User: The binder covers a patch of strands and loops on a DUF4440 domain-containing protein from Deinococcus aquiradiocola. What holds it there?

Target: MIPTNSAAEQDVRRTVTHLHQAMVDARTDVLEDLLDPGYTLTHLTGEVQPREAWFAAIRSRAFEYHHIREVATAVALEPDVAVVTGRGIVTATIHGMRHPWRLAFVMRFVRTGGRWVAMNAQYSTW

Starting minibinder: GLSPAEEIYKVMKKAKKKYPDDLQQAVVEVLKFTHKKGYSKKDIKDFFNKYKDNKDLDKSLKKIFKFALKIRIGLGKLDDDDEDLKEFLKNN

Backbone model:
């Protein structure tokens, strides 16, 4: 049974929220299930961080996510591909400095085995 | 010409002027510059060593300086095993 556009969009939105909650909870085991092994995070600087380096940063507390407010999100949906664009305020401590980052993001998902897996994210500022 | 350290310092001063009330954007300008130029970890360490005791660093420039260094460490683009660097990045 193929889910409707509304149901598929809701699933992707729940996946984004689940991903953000896992970041705040520092649950890299949860993030491992939500992100492709080849996932990359392109920081607002242009620097590309592989998934395992990002997990190491979370585990070491080099990146500590305290709160993520999803200000706006939009979903461009195809049967097995979703692109989520959004803006948020990401309150994080980076090497001892707490700051509420105004971040815009583009996350690309592929549907695999009935679930959405994040392939990459690109960040900028707003 | 200017050394990598001198170029970074110049960009840091320009970023402060461009974004006097937006620490985030000022830091981003510095980080984008260093990324675009492809500076090595050694280049960034040389920048730190050259300017860590610079008396012309006012409070806001020092804030940009520290923030940019902390971000690079968090991204794995600067090693944090240097005792002078560790001490400089403490809030004191």
């Amino acid at each position: 049974m193929i889910p409707t556009n509304s149901a598929a969009e809701q699933d992707v939105r729940r996946t984004v929220t689940h991903l953000h909650q896992a970041m705040v909870d520092a649950r890299t085991d949860v993030l491992e299930d939500l992100l492709d092994p080849g996932y990359t995070l392109t920081h607002l600087t242009g620097e590309v961080q592989p998934r395992e380096a990002w997990f190491a940063a979370i585990r070491s507390r080099a990146f500590e996510y305290h709160h993520i407010r999803e200000v706006a999100t939009a979903v461009a949906l195809e049967p097995d591909v979703a692109v989520v664009t959004g803006r948020g305020i990401v309150t994080a401590t980076i090497h001892g400095m707490r700051h509420p980052w105004r971040l815009a993001f583009v996350m690309r998902f592929v549907r695999t085995g009935g679930r959405w897996v994040a392939m990459n994210a690109q960040y900028s500022t707003w | 010409g200017l050394s990598p350290a001198e170029e970074i310092y110049k960009v840091m001063k320009k970023a402060k002027k461009k974004y006097p009330d937006d620490l985030q954007q000022a830091v981003v300008e510095v980080l984008k510059f260093t990324h675009k130029k492809g500076y090595s970890k050694k280049d960034i360490k040389d920048f730190f060593n050259k300017y860590k005791d610079n008396k012309d660093l006012d409070k806001s420039l020092k804030k940009i300086f520290k923030f940019a260094l902390k971000i690079r460490i968090g991204l794995g683009k600067l090693d944090d095993d240097d005792e002078d660097l560790k001490e400089f990045l403490k809030n004191n």

Reply: Mainly its second and fourth helices. Helix 2 lies along the target's Leu44 to Glu47, Trp101 and Thr125, while helix 4 covers its Phe63 and much of Ile94 to Trp101. All structures and binding outcomes here come from a predictive model, not from measurement.

User: With that design as the baseline, what does changing the binder's glutamine 24 to histidine do?

Reply: The mutant is far less likely to bind, by the model, and has no reliable pose. In helix 2, Gln24 rests on the target's Trp101 and hydrogen-bonds to its Arg102 backbone. A rigid ring may be unable to do both.

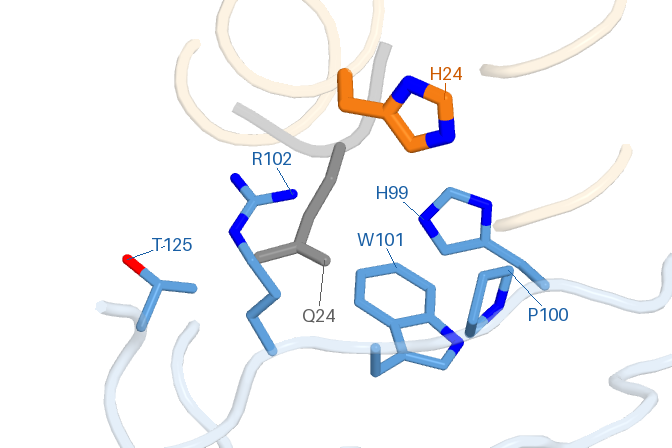
Glutamine 24 to histidine, overlaid on the baseline pose near Trp101 and Arg102, with the old side chain gray, the new orange and target residues blue. In every panel, a dashed line is a polar contact in that particular model; the text goes by what most predictions agree on, which may be fewer bonds.

User: And glycine 74 to asparagine, in helix 4?

Reply: Binding is predicted to be less likely. Gly74 only grazes the target's Ala62 and Phe63. Asparagine reaches Phe63, Ile94 and His95, hydrogen-bonding to the last, but the binder's Ile71 loses the target's Ile94. The larger polar group may disturb neighboring packing.

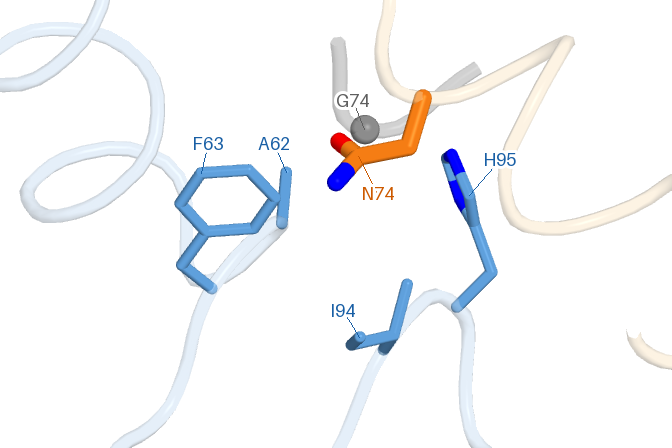
Glycine 74 to asparagine, with the target's Ala62, Phe63, Ile94 and His95.

User: What about aspartate 22 to leucine?

Reply: The predicted chance of binding drops sharply, and the placement becomes uncertain. Asp22, in a binder loop, forms a salt bridge with the target's Arg102, which uncharged leucine cannot do.

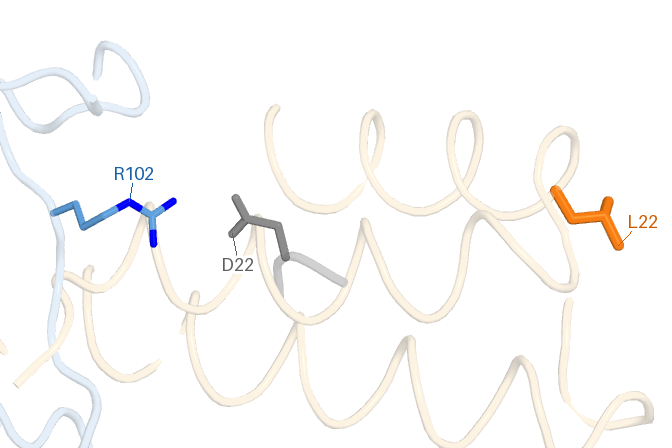
Aspartate 22 to leucine, overlaid on the baseline pose beside the target's Arg102.

User: Phenylalanine 67 to leucine?

Reply: This mutant is about as likely to bind, by the model, so the baseline stays. From helix 4, Phe67 lies against the target's Met97, His99 and Trp101, whereas leucine keeps only Met97. The ring seems dispensable here.

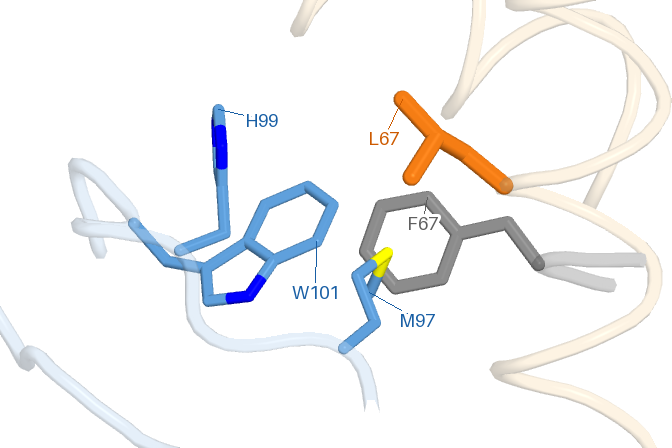
Phenylalanine 67 to leucine, with the target's Met97, His99 and Trp101.

User: How does isoleucine 73 to methionine fare?

Reply: The model finds binding about equally likely, and isoleucine stays. Both side chains lean from helix 4 onto the target's His95. The mutant adds a hydrogen bond from its backbone to that residue, without evident benefit.

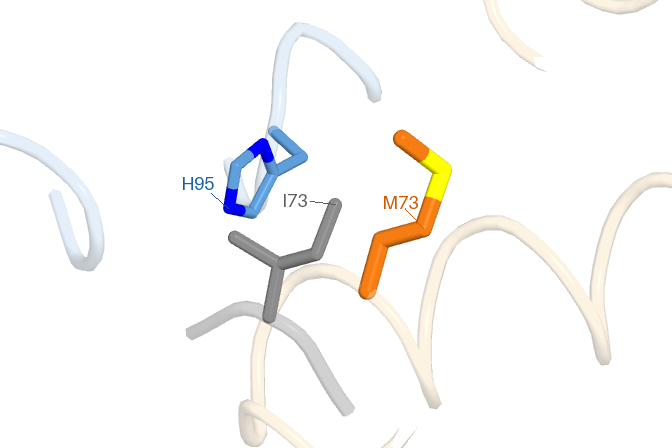
Isoleucine 73 to methionine, beside the target's His95.

User: And valine 28 to methionine, in helix 2?

Reply: It is less likely to bind, by the model. Val28 nestles against the target's Leu44 and Thr125, and methionine touches Trp101 as well. Those contacts don't explain the decline, though compact valine may simply fit better.

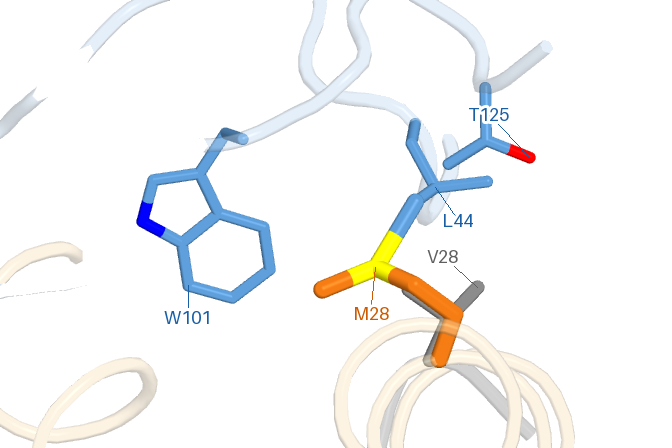
Valine 28 to methionine, with the target's Leu44, Trp101 and Thr125.

User: What about valine 28 to glutamate?

Reply: Predicted binding becomes much less likely, with no dependable pose. Replacing valine probably forces a charge against the target's nonpolar Leu44, where shedding water is costly.

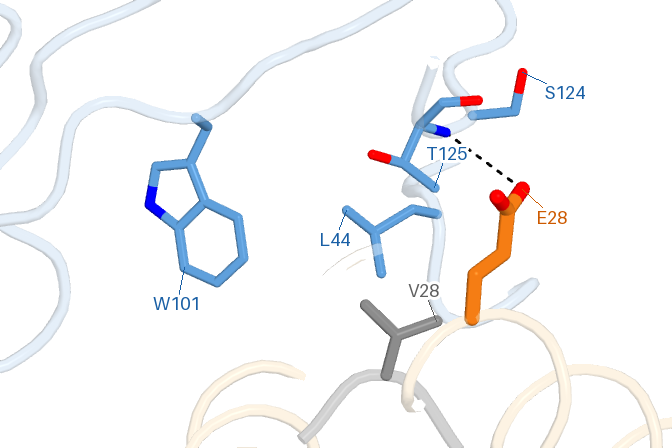
Valine 28 to glutamate, with the target's Leu44, Trp101, Ser124 and Thr125.

User: Isoleucine 73 to arginine?

Reply: The model rates this mutant far less likely to bind and cannot place it with confidence. Isoleucine and methionine both offer the target's His95 a nonpolar surface, so arginine's charge or greater length may be the trouble.

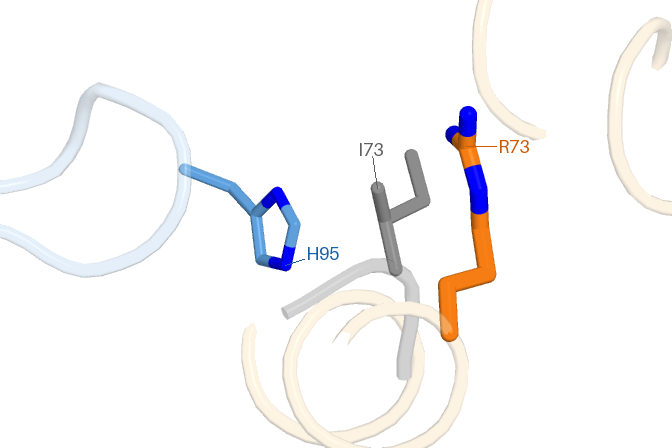
Isoleucine 73 to arginine, beside the target's His95.

User: Suppose glutamine 25 to aspartate, leucine 31 to glutamate and phenylalanine 67 to glutamine come together?

Reply: Binding is far less likely, by the model, and the pose is unresolved. In baseline helix 2, Gln25 hydrogen-bonds to the target's Thr125 and Leu31 rests on its Thr45. The changes shorten the first and make positions 31 and 67 polar, but none can be blamed individually.

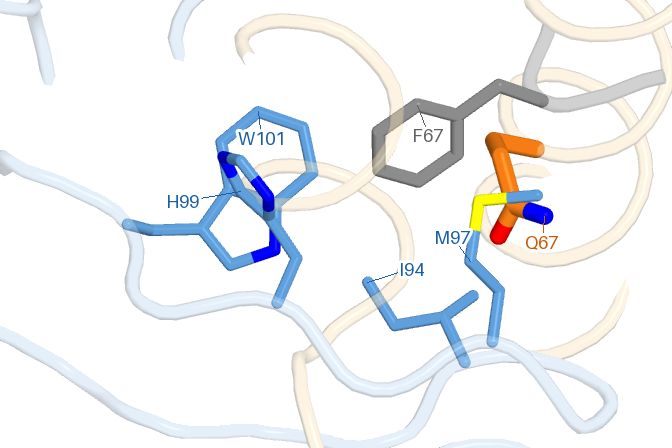
Phenylalanine 67 to glutamine, overlaid on the baseline pose near the target's Ile94, Met97, His99 and Trp101.

User: And leucine 31 to lysine alone?

Reply: That makes predicted binding much less likely and leaves no trustworthy arrangement. Leucine can cover the methyl group of the target's Thr45, and charged lysine is probably a poor substitute.

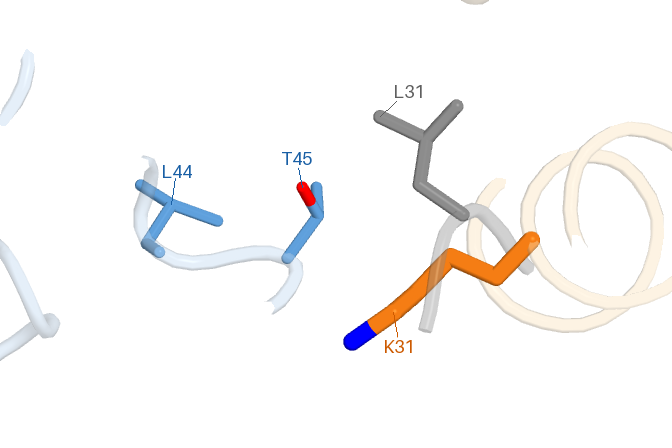
Leucine 31 to lysine, overlaid on the baseline pose near the target's Leu44 and Thr45.

User: What of leucine 31 to arginine, phenylalanine 67 to leucine and aspartate 80 to asparagine?

Reply: The mutant is far less likely to bind, by the model, with its position in doubt. The binder's loop residue Asp80 only brushes the target's His95, and Leu67 is tolerated alone. Suspicion falls on Arg31, though this combination cannot establish that.

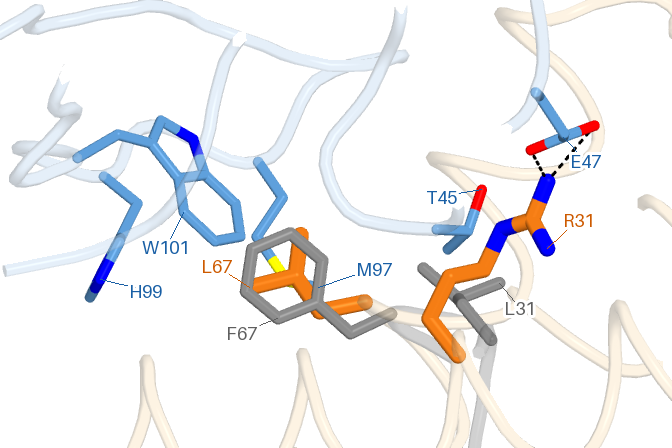
Leucine 31 to arginine and phenylalanine 67 to leucine, with the target's Thr45, Glu47, Met97, His99 and Trp101.

User: Leucine 31 to aspartate?

Reply: The modelled likelihood of binding falls steeply, and no clear pose emerges. Since both charges fare badly, losing leucine's nonpolar fit against the target's Thr45 is a plausible cause.

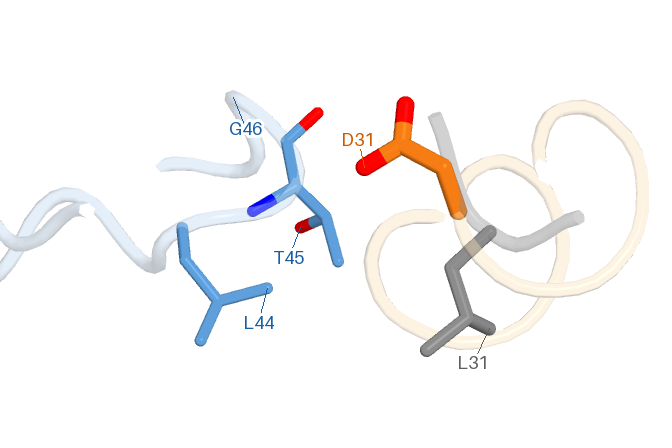
Leucine 31 to aspartate, overlaid on the baseline pose near the target's Leu44, Thr45 and Gly46.

User: How about glycine 74 to alanine?

Reply: This mutant is more likely to bind, by the model, and becomes the baseline. Alanine's methyl settles on the target's Phe63, which glycine scarcely reaches, and the binder's Lys70 gains a hydrogen bond to the target's His95 backbone. Alanine favors helices and probably fills a gap too tight for asparagine.

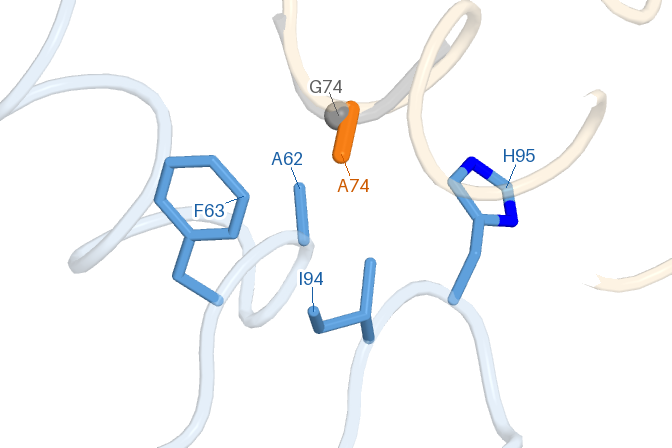
Glycine 74 to alanine, with the target's Ala62, Phe63, Ile94 and His95.

User: On that baseline, phenylalanine 67 to tryptophan?

Reply: The model makes binding more likely, so tryptophan carries forward with Ala74. It meets the same target residues, Met97, His99 and Trp101, perhaps covering them more fully. The binder's Gln24 also gains a hydrogen bond to His99, while its Lys70 loses the one to His95.

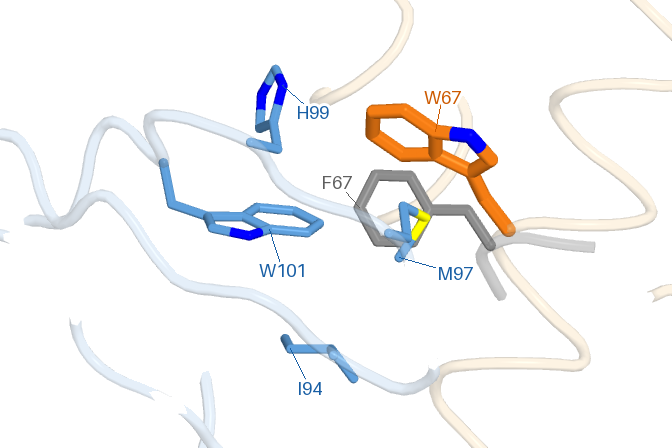
Phenylalanine 67 to tryptophan, with the target's Ile94, Met97, His99 and Trp101.

User: And leucine 31 to tyrosine?

Reply: It is much less likely to bind, by the model, so leucine stays. Tyrosine still touches the target's Thr45, but the binder's Gln24, Val28 and His35 lose contacts with His99, Thr125 and Thr45 respectively. The bulky ring may shift helix 2, suggesting that shape matters here as well as charge.

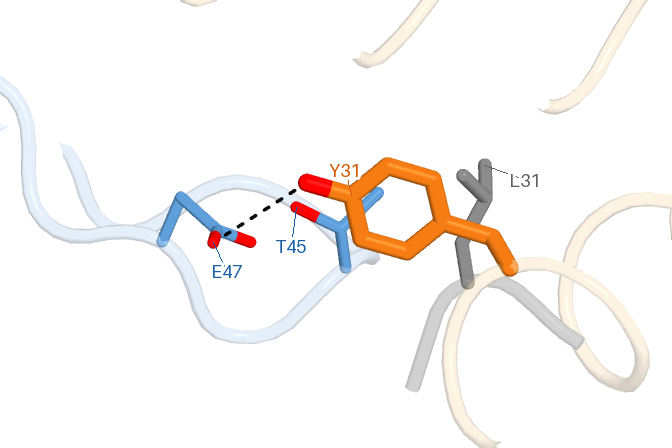
Leucine 31 to tyrosine, with the target's Thr45 and Glu47.

User: What about glutamine 25 to glutamate, tryptophan 67 to methionine and lysine 70 to arginine?

Reply: Together they make binding more likely, by the model, and all enter the baseline. Glu25 keeps the hydrogen bond to the target's Thr125, and Met67 keeps Met97, His99 and Trp101. In helix 4, Lys70 only rests on the target's His95, whereas arginine hydrogen-bonds to its ring and backbone and reaches Met97. That may help, but no change is isolated.

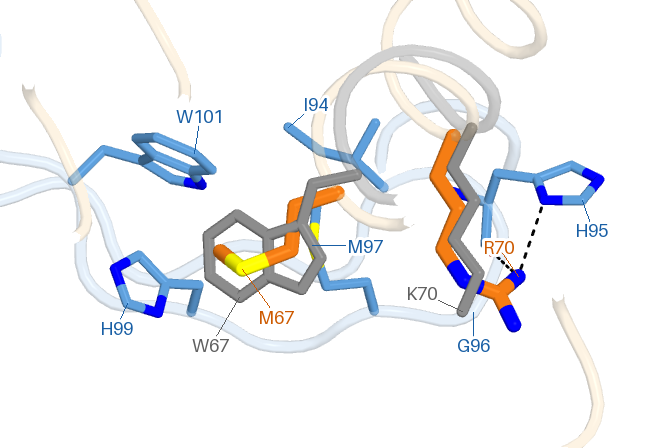
Lysine 70 to arginine and tryptophan 67 to methionine, with the target's His95, Met97, His99 and Trp101.

User: Which design comes out best?

Reply: That last mutant, predicted far more likely to bind than the start, with a confidently modelled interface. It carries Glu25, Met67, Arg70 and Ala74.

Final design: GLSPAEEIYKVMKKAKKKYPDDLQEAVVEVLKFTHKKGYSKKDIKDFFNKYKDNKDLDKSLKKIFKMALRIRIALGKLDDDDEDLKEFLKNN

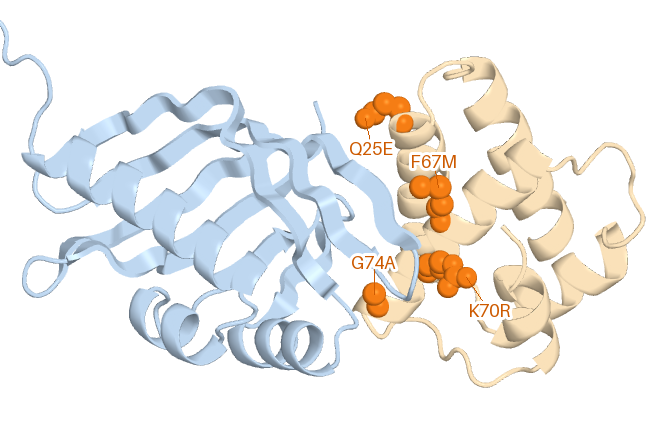
The final complex, with the target pale blue, the binder pale orange and side chains that differ from the start as orange spheres.

User: So what does this target want from a binder?

Reply: The predictions favor nonpolar side chains of the right size: valine at binder position 28 against the target's Leu44, leucine at 31 against Thr45, isoleucine or methionine at 73 against His95, and alanine at 74 against Phe63. Position 67, facing Met97, His99 and Trp101, accepts several hydrophobic shapes.

They also favor keeping the binder's Asp22 and Gln24 for the target's Arg102 and a hydrogen-bonding side chain at 25 for Thr125. Arginine at 70 appears to suit His95, though only seen in combination. The changes to avoid, by the model, are charges at 28 and 31, arginine at 73, extra bulk at 28 or 31, and anything as large as asparagine at 74.